Student: What stands out at this site is a tyrosine in a loop of the target, its aromatic ring and hydroxyl offering a binder both a greasy face and a polar edge. The target is a lipoprotein from Corynebacterium, perhaps only one domain of it, and the binder is a nanobody.
The target's sequence: MLKKRLAVIIPLTALTLASCSTENALESHLSSADQSSHQSLNLRSIYGDEWVEFAIVCPYAPKDTVEAELQLEDTPVPRFGFDETQSILVLKSTSSNTEWISFKRTHIVDLCPVLSDYDISFRPTDSTLDFVFNLKNNVWEPTN
The starting binder's sequence: EVQLVESGGGLVQAGGSLRLSCVASGIIIEDHAMAWYRQPPGNERDWVATIFGDSTIYADSVKGRFTVSRDNAKNTLYLQMNSLEPEDTATYYCWDFKNEIWGQGTLVTVSS

Here is the predicted structure of the unmutated complex.
């Protein structure tokens, strides 16, 4: 989050409303959910209608591989991939803008619980994602 | 101090198999994310496979043909390469993510 601080003591309300809510929307949804129940959700409902596709980027997938599989350029993926602490949600708009949202895999949700069958591809945001809470790891995990 | 030494490369016919080894010293390989990369002649290094913890991931071009593994007692990373194709011809390198260090490489040549 960050830094910003420009000498302007603009009302804190503007700052707090804009940036924090958007970046943590999936975590906010899941952290309030009943851990004993399966959660079915729709990323378009959570992030908004402008986001039409999503992808998941898991640890150690290299930049060139991610860019080739997603047909993107100039992504924020490090050359050798993100480290094992992160799982990344990529949102893609109708105008092909992308939003890259990092999730700490030990905090609330791990988007990458199984990496052996990992596939890097865009899927529609209006498809249903199913989550179950993993009591051992204390995080929500996607099942599909 | 940290050193990675690849071996097992050589000349092989298309459809054949090889197993590459990467012996590590100065680290405990079990605690590290490790990868295999390859550099085809005249090209950039390409990712092949990664292992971290119990997880393995593969480039699409090698899925189903290559297997990355490790032997923690020997502190050694392996790449089992089956159904080799001429486009697999490259110098193969192991990579330690934590120290950001390469081995010296081992050459694999696949003849048609």
């Amino acid at each position: 989050m960050l830094k910003k601080r420009l000498a302007v003591i603009i009302p804190l309300t503007a700052l707090t409303l804009a940036s924090c809510s958007t970046e943590n929307a999936l975590e906010s949804h899941l952290s309030s959910a009943d851990q004993s129940s399966h959660q079915s959700l729709n990323l378009r409902s959570i992030y908004g209608d402008e986001w039409v596709e999503f992808a998941i980027v898991c640890p150690y997938a290299p930049k060139d591989t991610v860019e080739a599989e997603l047909q993107l350029e100039d992504t924020p993926v490090p050359r050798f991939g993100f480290d094992e602490t992160q799982s990344i949600l990529v949102l893609k708009s109708t105008s092909s803008n992308t939003e890259w949202i990092s999730f700490k895999r030990t905090h609330i949700v791990d988007l990458c619980p199984v990496l052996s069958d990992y596939d890097i591809s865009f899927r529609p945001t209006d498809s249903t994602l199913d989550f179950v809470f993993n009591l051992k790891n204390n995080v929500w995990e996607p099942t599909n | 101090e940290v050193q990675l030494v690849e071996s097992g490369g050589g000349l092989v016919q298309a459809g054949g198999s090889l197993r590459l080894s990467c012996v590590a010293s100065g680290i405990i390989i079990e605690d590290h994310a490790m990868a295999w990369y390859r550099q085809p002649p005249g090209n950039e290094r390409d990712w092949v496979a990664t292992i971290f913890g119990d997880s393995t991931i593969y480039a699409d071009s090698v899925k189903g043909r290559f297997t990355v593994s490790r032997d923690n007692a020997k502190n050694t990373l392996y790449l089992q390469m089956n159904s080799l194709e001429p486009e697999d011809t490259a110098t193969y390198y192991c990579w330690d993510f934590k120290n950001e260090i390469w081995g010296q490489g081992t050459l694999v040549t696949v003849s048609s």
Which tyrosine is it, and what does the binder place around it?

Tutor: It is the target's Y60, counting straight along each chain as shown, not by an antibody scheme. In the starting model, the binder's A33, T50, F52, I57 and F97 all touch it. F52 also reaches the target's P59 and E84, while the binder's Y37, W95, F97 and W102 gather on the target's F80. Nothing here is measured in a lab: the structures are computed, and each effect is called from how favorably a structure prediction model rates the interface. A mutant becomes the running best only if it is predicted to improve on the last one.

Student: Take I to N at position 28 with F to K at position 52. I28 has no steady target contact; F52 touches the target's P59, Y60 and E84. Does this variant of the binder bind more tightly than the running best?

Tutor: No; binding is predicted to be far weaker. The model no longer settles on a trustworthy placement, so there are no new contacts to read. K52 gives up an aromatic ring beside Y60, yet its positive charge could suit E84. The contacts don't settle the cause, and the two mutations can't be separated.

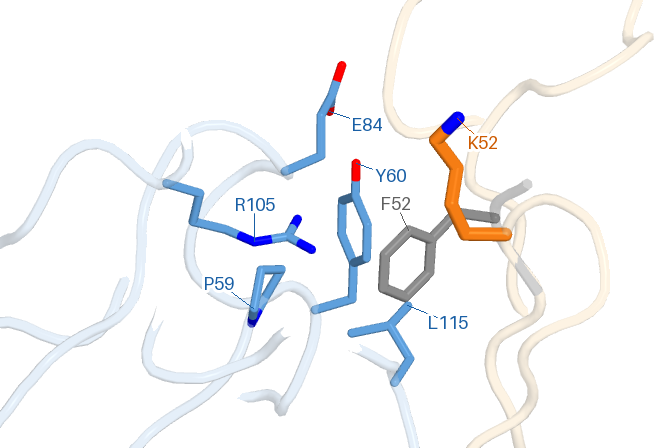
F to K at position 52 in close-up, with the old side chain gray, the new one orange and target residues including P59, Y60 and E84 blue. The close-ups each come from a single predicted structure, whose polar contacts are dashed; the discussion ignores those that don't recur across predictions.

Student: Now F to L at position 52 and S to P at position 55. F52 has the same three neighbors, and S55 sits against the target's L115. Does the pair hurt or help binding to the target?

Tutor: It hurts, by a large margin in the prediction, and again the pose can't be relied on. Leucine is greasy but has no ring to offer Y60, which may matter. Proline also stiffens the loop, so the blame stays shared.

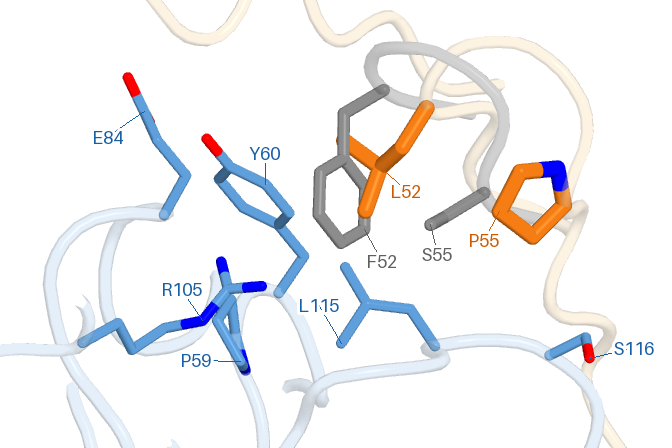
F to L at position 52 and S to P at position 55, shown with target residues including P59, Y60, E84 and L115.

Student: A single mutation next: I to F at position 57, where isoleucine touches the target's Y60 and L115. Would it leave the binder binding the target any differently from the running best?

Tutor: Yes, far more weakly, according to the prediction. This mutation stands alone, so the loss belongs to it. Phenylalanine is bulkier than isoleucine and may not fit, though without a dependable pose that is only an inference.

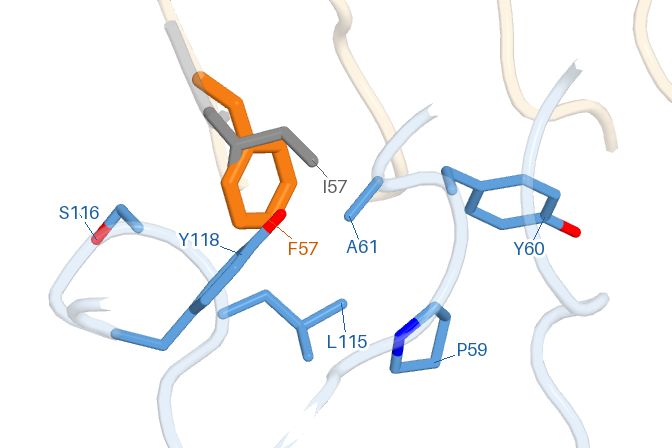
I to F at position 57, shown with target residues including Y60, A61, L115 and Y118.

Student: What does going smaller there do to binding? This mutant has I to V at position 57, plus T to L at position 56, where threonine only grazes the target's L115 and S116.

Tutor: It is expected to weaken binding greatly, with no reliable pose. Valine keeps the greasy character but is shorter, and L56 adds bulk next door. Either could be responsible.

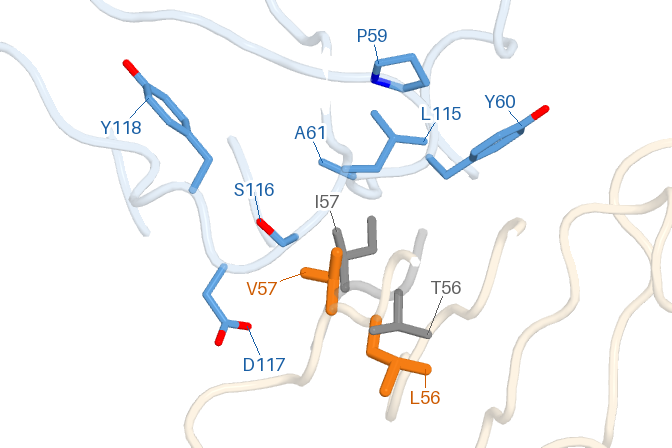
I to V at position 57 and T to L at position 56, shown with target residues including Y60, L115 and S116.

Student: Consider three together: T to Y at position 50, S to G at position 55 and I to M at position 57. T50 touches Y60, S55 touches L115, and I57 touches both. Is this a neutral change as far as binding goes?

Tutor: No, it's detrimental, and heavily so in the model, which finds no placement worth trusting. Y50 is much larger than threonine and may crowd the site, but three mutations at once leave the cause open.

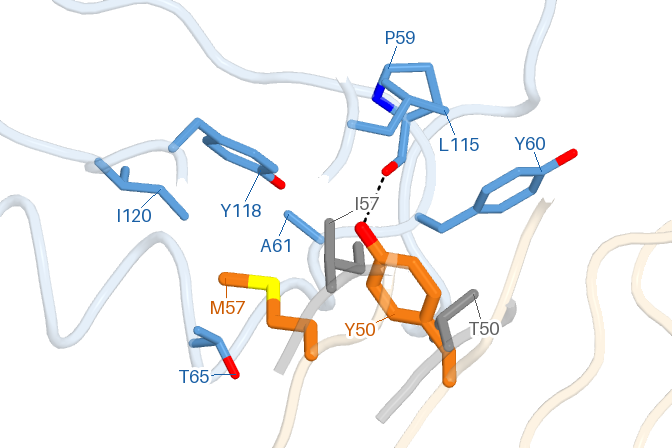
I to M at position 57 and T to Y at position 50, shown with target residues including Y60, A61 and L115.

Student: Then T to V at position 56 with K to G at position 98. T56 grazes L115 and S116; K98 has no steady contact with the target. Does this variant bind more tightly than the running best?

Tutor: No, binding is predicted to be essentially unchanged, so the running best stays as it was. V56 still brushes S116, G98 touches nothing steadily, and F52 loses its contact with P59. Both positions sit at the margin of the interface, which probably explains the small effect.

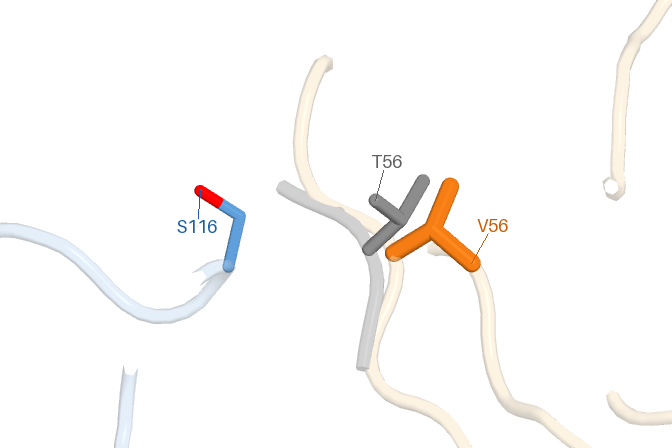
T to V at position 56, shown with the target's S116.

Student: Keep T to V at position 56, but add F to I at position 52 and F to W at position 97. F52 touches P59, Y60 and E84, while F97 touches Y60 and F80. Does the set hurt or help?

Tutor: It hurts; the predicted loss is large and the pose is unreliable. V56 was tolerated in the previous mutant, so suspicion falls on the other two. I52 lacks a ring and W97 is bulkier than phenylalanine, but nothing here separates them.

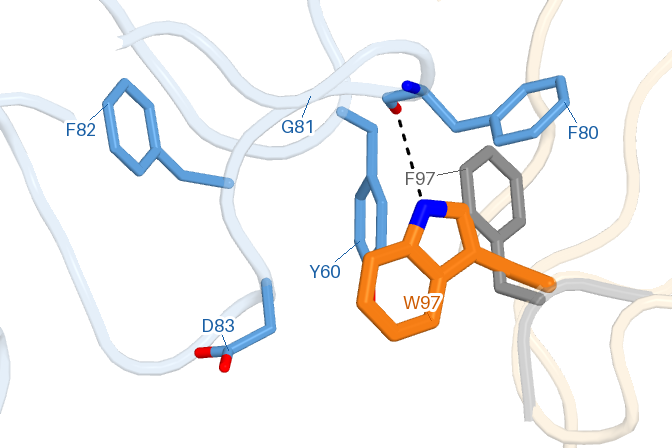
F to W at position 97, shown with target residues including Y60 and F80.

Student: How about T to I at position 50 and F to M at position 52? T50 lies against Y60, and F52 against P59, Y60 and E84. Would the binder bind any differently from the running best?

Tutor: Yes, much more weakly by the model's reckoning, with no pose to interpret. I50 loses threonine's hydroxyl and M52 loses the ring. Either loss might count.

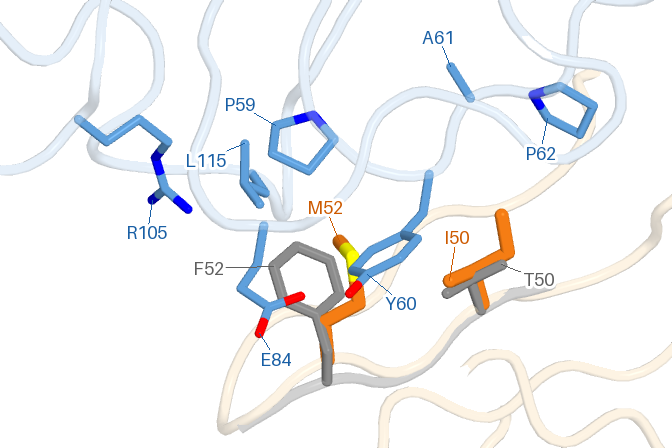
T to I at position 50 and F to M at position 52, with the variant laid onto the earlier design's pose, beside target residues including P59, Y60 and E84.

Student: What does S to L at position 55 do when paired with W to Y at position 95? S55 touches L115, and W95 lies on F80.

Tutor: The pair is predicted to weaken binding severely, and no dependable pose remains. L55 should in principle suit greasy L115, so that contact doesn't explain the result. Y95 offers F80 a smaller aromatic surface, which may contribute.

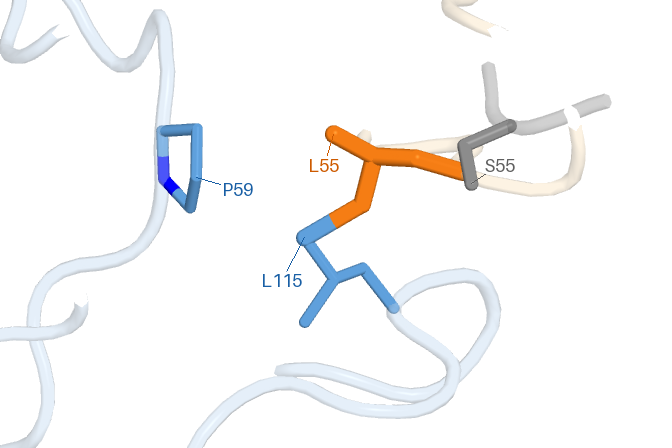
S to L at position 55, shown with the target's P59 and L115.

Student: Next come A to N at position 33, F to L at position 52 and F to Y at position 97. A33 touches Y60, F52 touches P59, Y60 and E84, and F97 touches Y60 and F80. Is that neutral?

Tutor: No, it's strongly detrimental in the prediction, and the pose is lost. N33 is larger and more polar than alanine, and L52 again removes a ring. Y97 keeps its ring, but this mutant can't clear or convict any one of them.

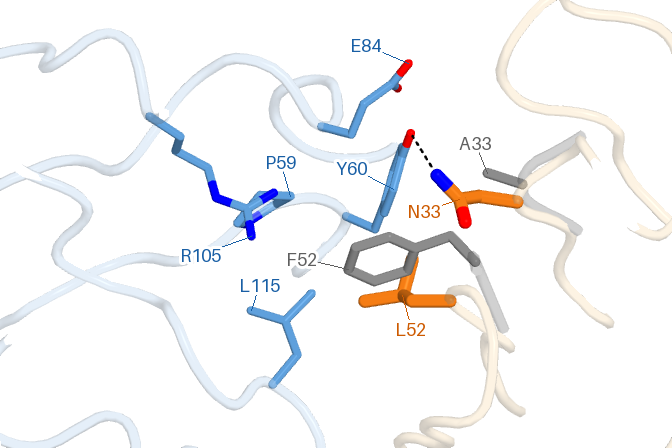
F to L at position 52 and A to N at position 33, shown with target residues including P59, Y60 and E84.

Student: Let's isolate position 50, then: T to M, and nothing else. T50 touches Y60. Does the variant bind more tightly than the running best?

Tutor: No; binding is predicted to be far weaker, and this time one mutation carries the whole loss. Methionine is longer than threonine and has no hydroxyl, so size, polarity or both may matter. The model gives no firm pose to decide between them.

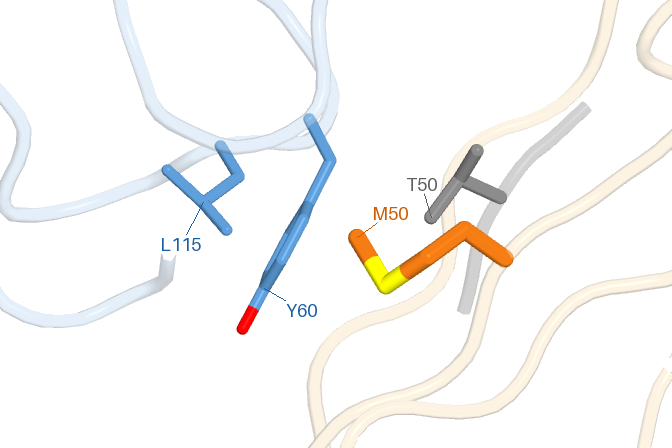
T to M at position 50, shown with the target's Y60 and L115.

Student: Now S to Y at position 55, Y to S at position 58 and F to Y at position 97. S55 touches L115, Y58 has no steady target contact, and F97 touches Y60 and F80. Hurts or helps?

Tutor: Helps: the model ranks it plainly better, so all three mutations carry forward. Y55 now lies against P59 and Y60, and its side chain hydrogen-bonds to the backbone of P59. Y97 keeps both of F97's neighbors, and S58 still touches nothing steadily. F52 loses P59 and I57 loses Y60. The new ring and hydroxyl at position 55 are a likely source of the gain, though the three mutations are not separated.

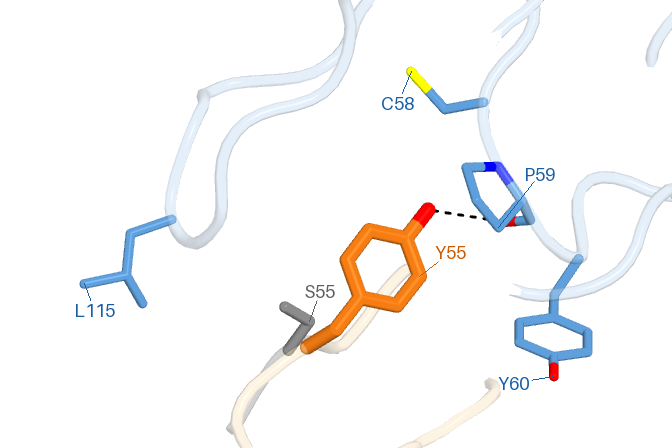
S to Y at position 55, shown with target residues including P59, Y60 and L115.

Student: From that new running best, try T to I at position 50 and Y to W at position 55. T50 touches Y60; Y55 touches P59 and Y60 and bonds to P59's backbone. Is binding any different?

Tutor: Yes, far weaker in the prediction, with no trustworthy placement. W55 keeps an aromatic side chain but lacks tyrosine's hydroxyl. I50 may be just as much to blame, since position 50 has already proved sensitive on its own.

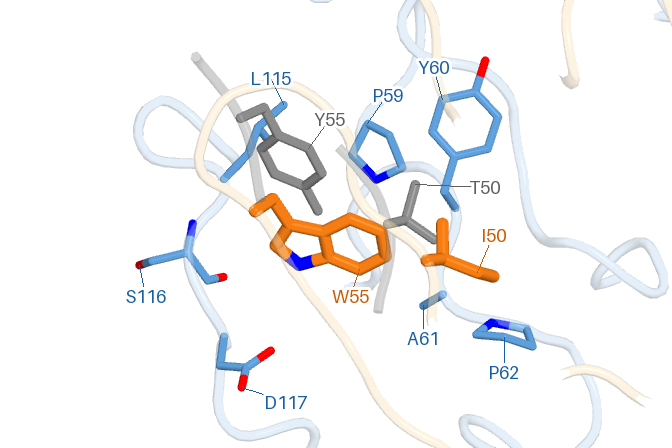
Y to W at position 55 and T to I at position 50, shown with target residues including P59, Y60 and L115.

Student: What do T to V at position 50, D to M at position 54 and Y to I at position 97 do together? T50 touches Y60, D54 grazes the target's V114, and Y97 touches Y60 and F80.

Tutor: They are predicted to weaken binding drastically, and the pose can't be relied on. V50 is close to threonine in size but loses the hydroxyl, while I97 gives up a ring facing two aromatic target residues. Both are plausible causes, neither proven.

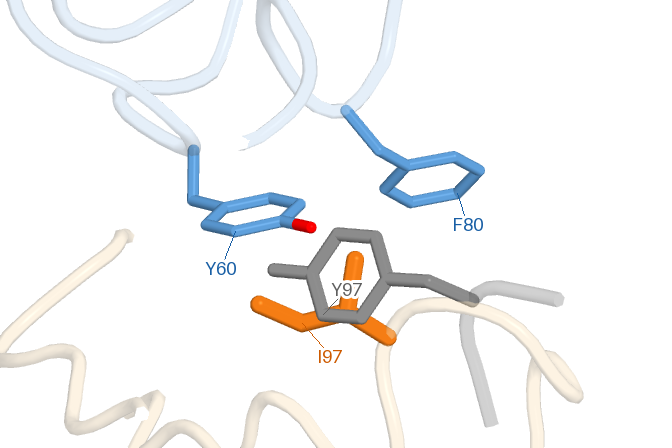
Y to I at position 97, shown with the target's Y60 and F80.

Student: Return to position 57 with a single mutation, I to N. In the running best, I57 touches the target's A61 and Y118. Is it neutral?

Tutor: No, it's beneficial: the prediction is plainly better, and N57 carries forward. Its side chain hydrogen-bonds to the backbone of P59, a polar contact that isoleucine's side chain cannot make, which probably helps. Nearby, W47 gains Y60 and A61, and Y55 gains the target's R105, while F52 loses Y60.

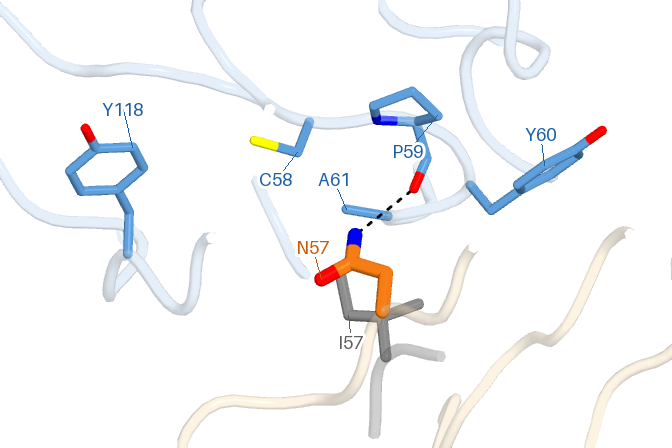
I to N at position 57, shown with target residues including P59, Y60, A61 and Y118.

Student: On top of that, F to K at position 52 and K to D at position 98. F52 now touches only E84, and K98 still has no steady contact. Does this variant bind more tightly than the running best?

Tutor: Yes, it is predicted to bind more tightly, by a plain margin, and both mutations carry forward. K52 touches Y60 and E84, and its positive charge probably suits E84's negative one. D98 makes no steady contact, so its share is unknown. Y55 loses its hydrogen bond to P59's backbone but still touches P59. K52 failed earlier alongside N28 in a different background, so its value may depend on the surrounding residues.

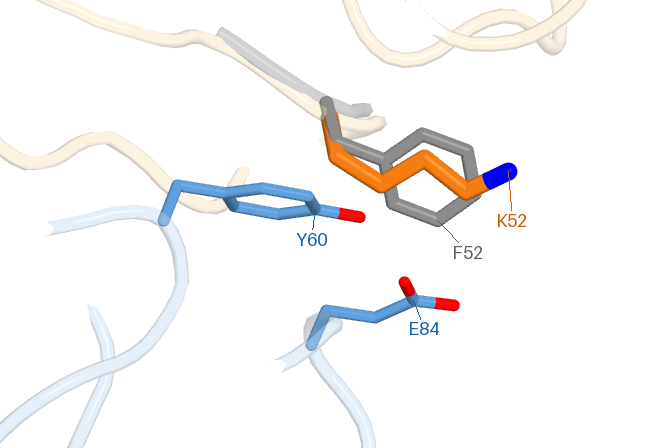
F to K at position 52, shown with the target's Y60 and E84.

Student: So which design is the overall best, and how does it differ from the start?

Tutor: It is this last mutant, predicted to be far better than the start, with a confident modelled interface. It carries K52, Y55, N57, S58, Y97 and D98.
The final binder's sequence: EVQLVESGGGLVQAGGSLRLSCVASGIIIEDHAMAWYRQPPGNERDWVATIKGDYTNSADSVKGRFTVSRDNAKNTLYLQMNSLEPEDTATYYCWDYDNEIWGQGTLVTVSS

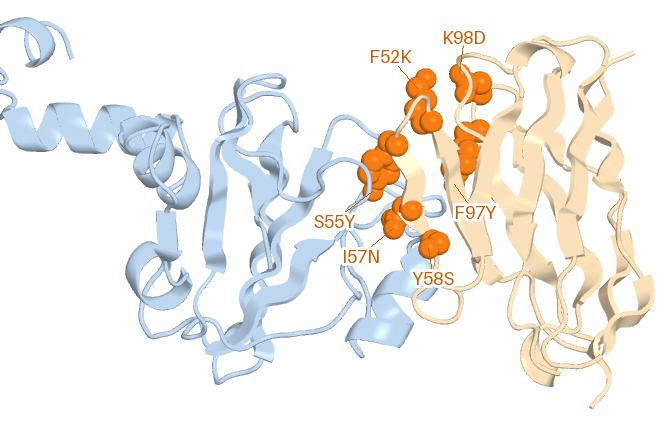
The whole final complex, target pale blue and binder pale orange, with the side chains that differ from the start as orange spheres.

Student: What does this target want from a binder, then?

Tutor: The predictions favor a binder that surrounds Y60 and covers F80. On F80, they keep aromatic side chains at positions 37, 95, 97 and 102. Position 97 accepts F or Y; mutants with W or I there fail, though always alongside other mutations.

Around Y60, position 50 should stay a threonine: every replacement tried fails, and M fails alone. A33 is best left small, on thinner evidence. Y at position 55 suits P59 and Y60, while mutants with P, G, L or W there all lose, each in company.

Position 57 favors N, which can bond to P59's backbone; F fails there by itself, though in the starting background. At position 52, K suits E84 once Y55 and N57 are in place, whereas mutants with L, I or M fail in the original background.

Positions 56 and 98 have little direct contact and tolerate some change. One loose end is the binder's D60, which bonds to the backbone of the target's I120 but sits near the like-charged E69 and D119. No mutation tests it, so it remains an open question. Whether any of these designs really binds is unknown.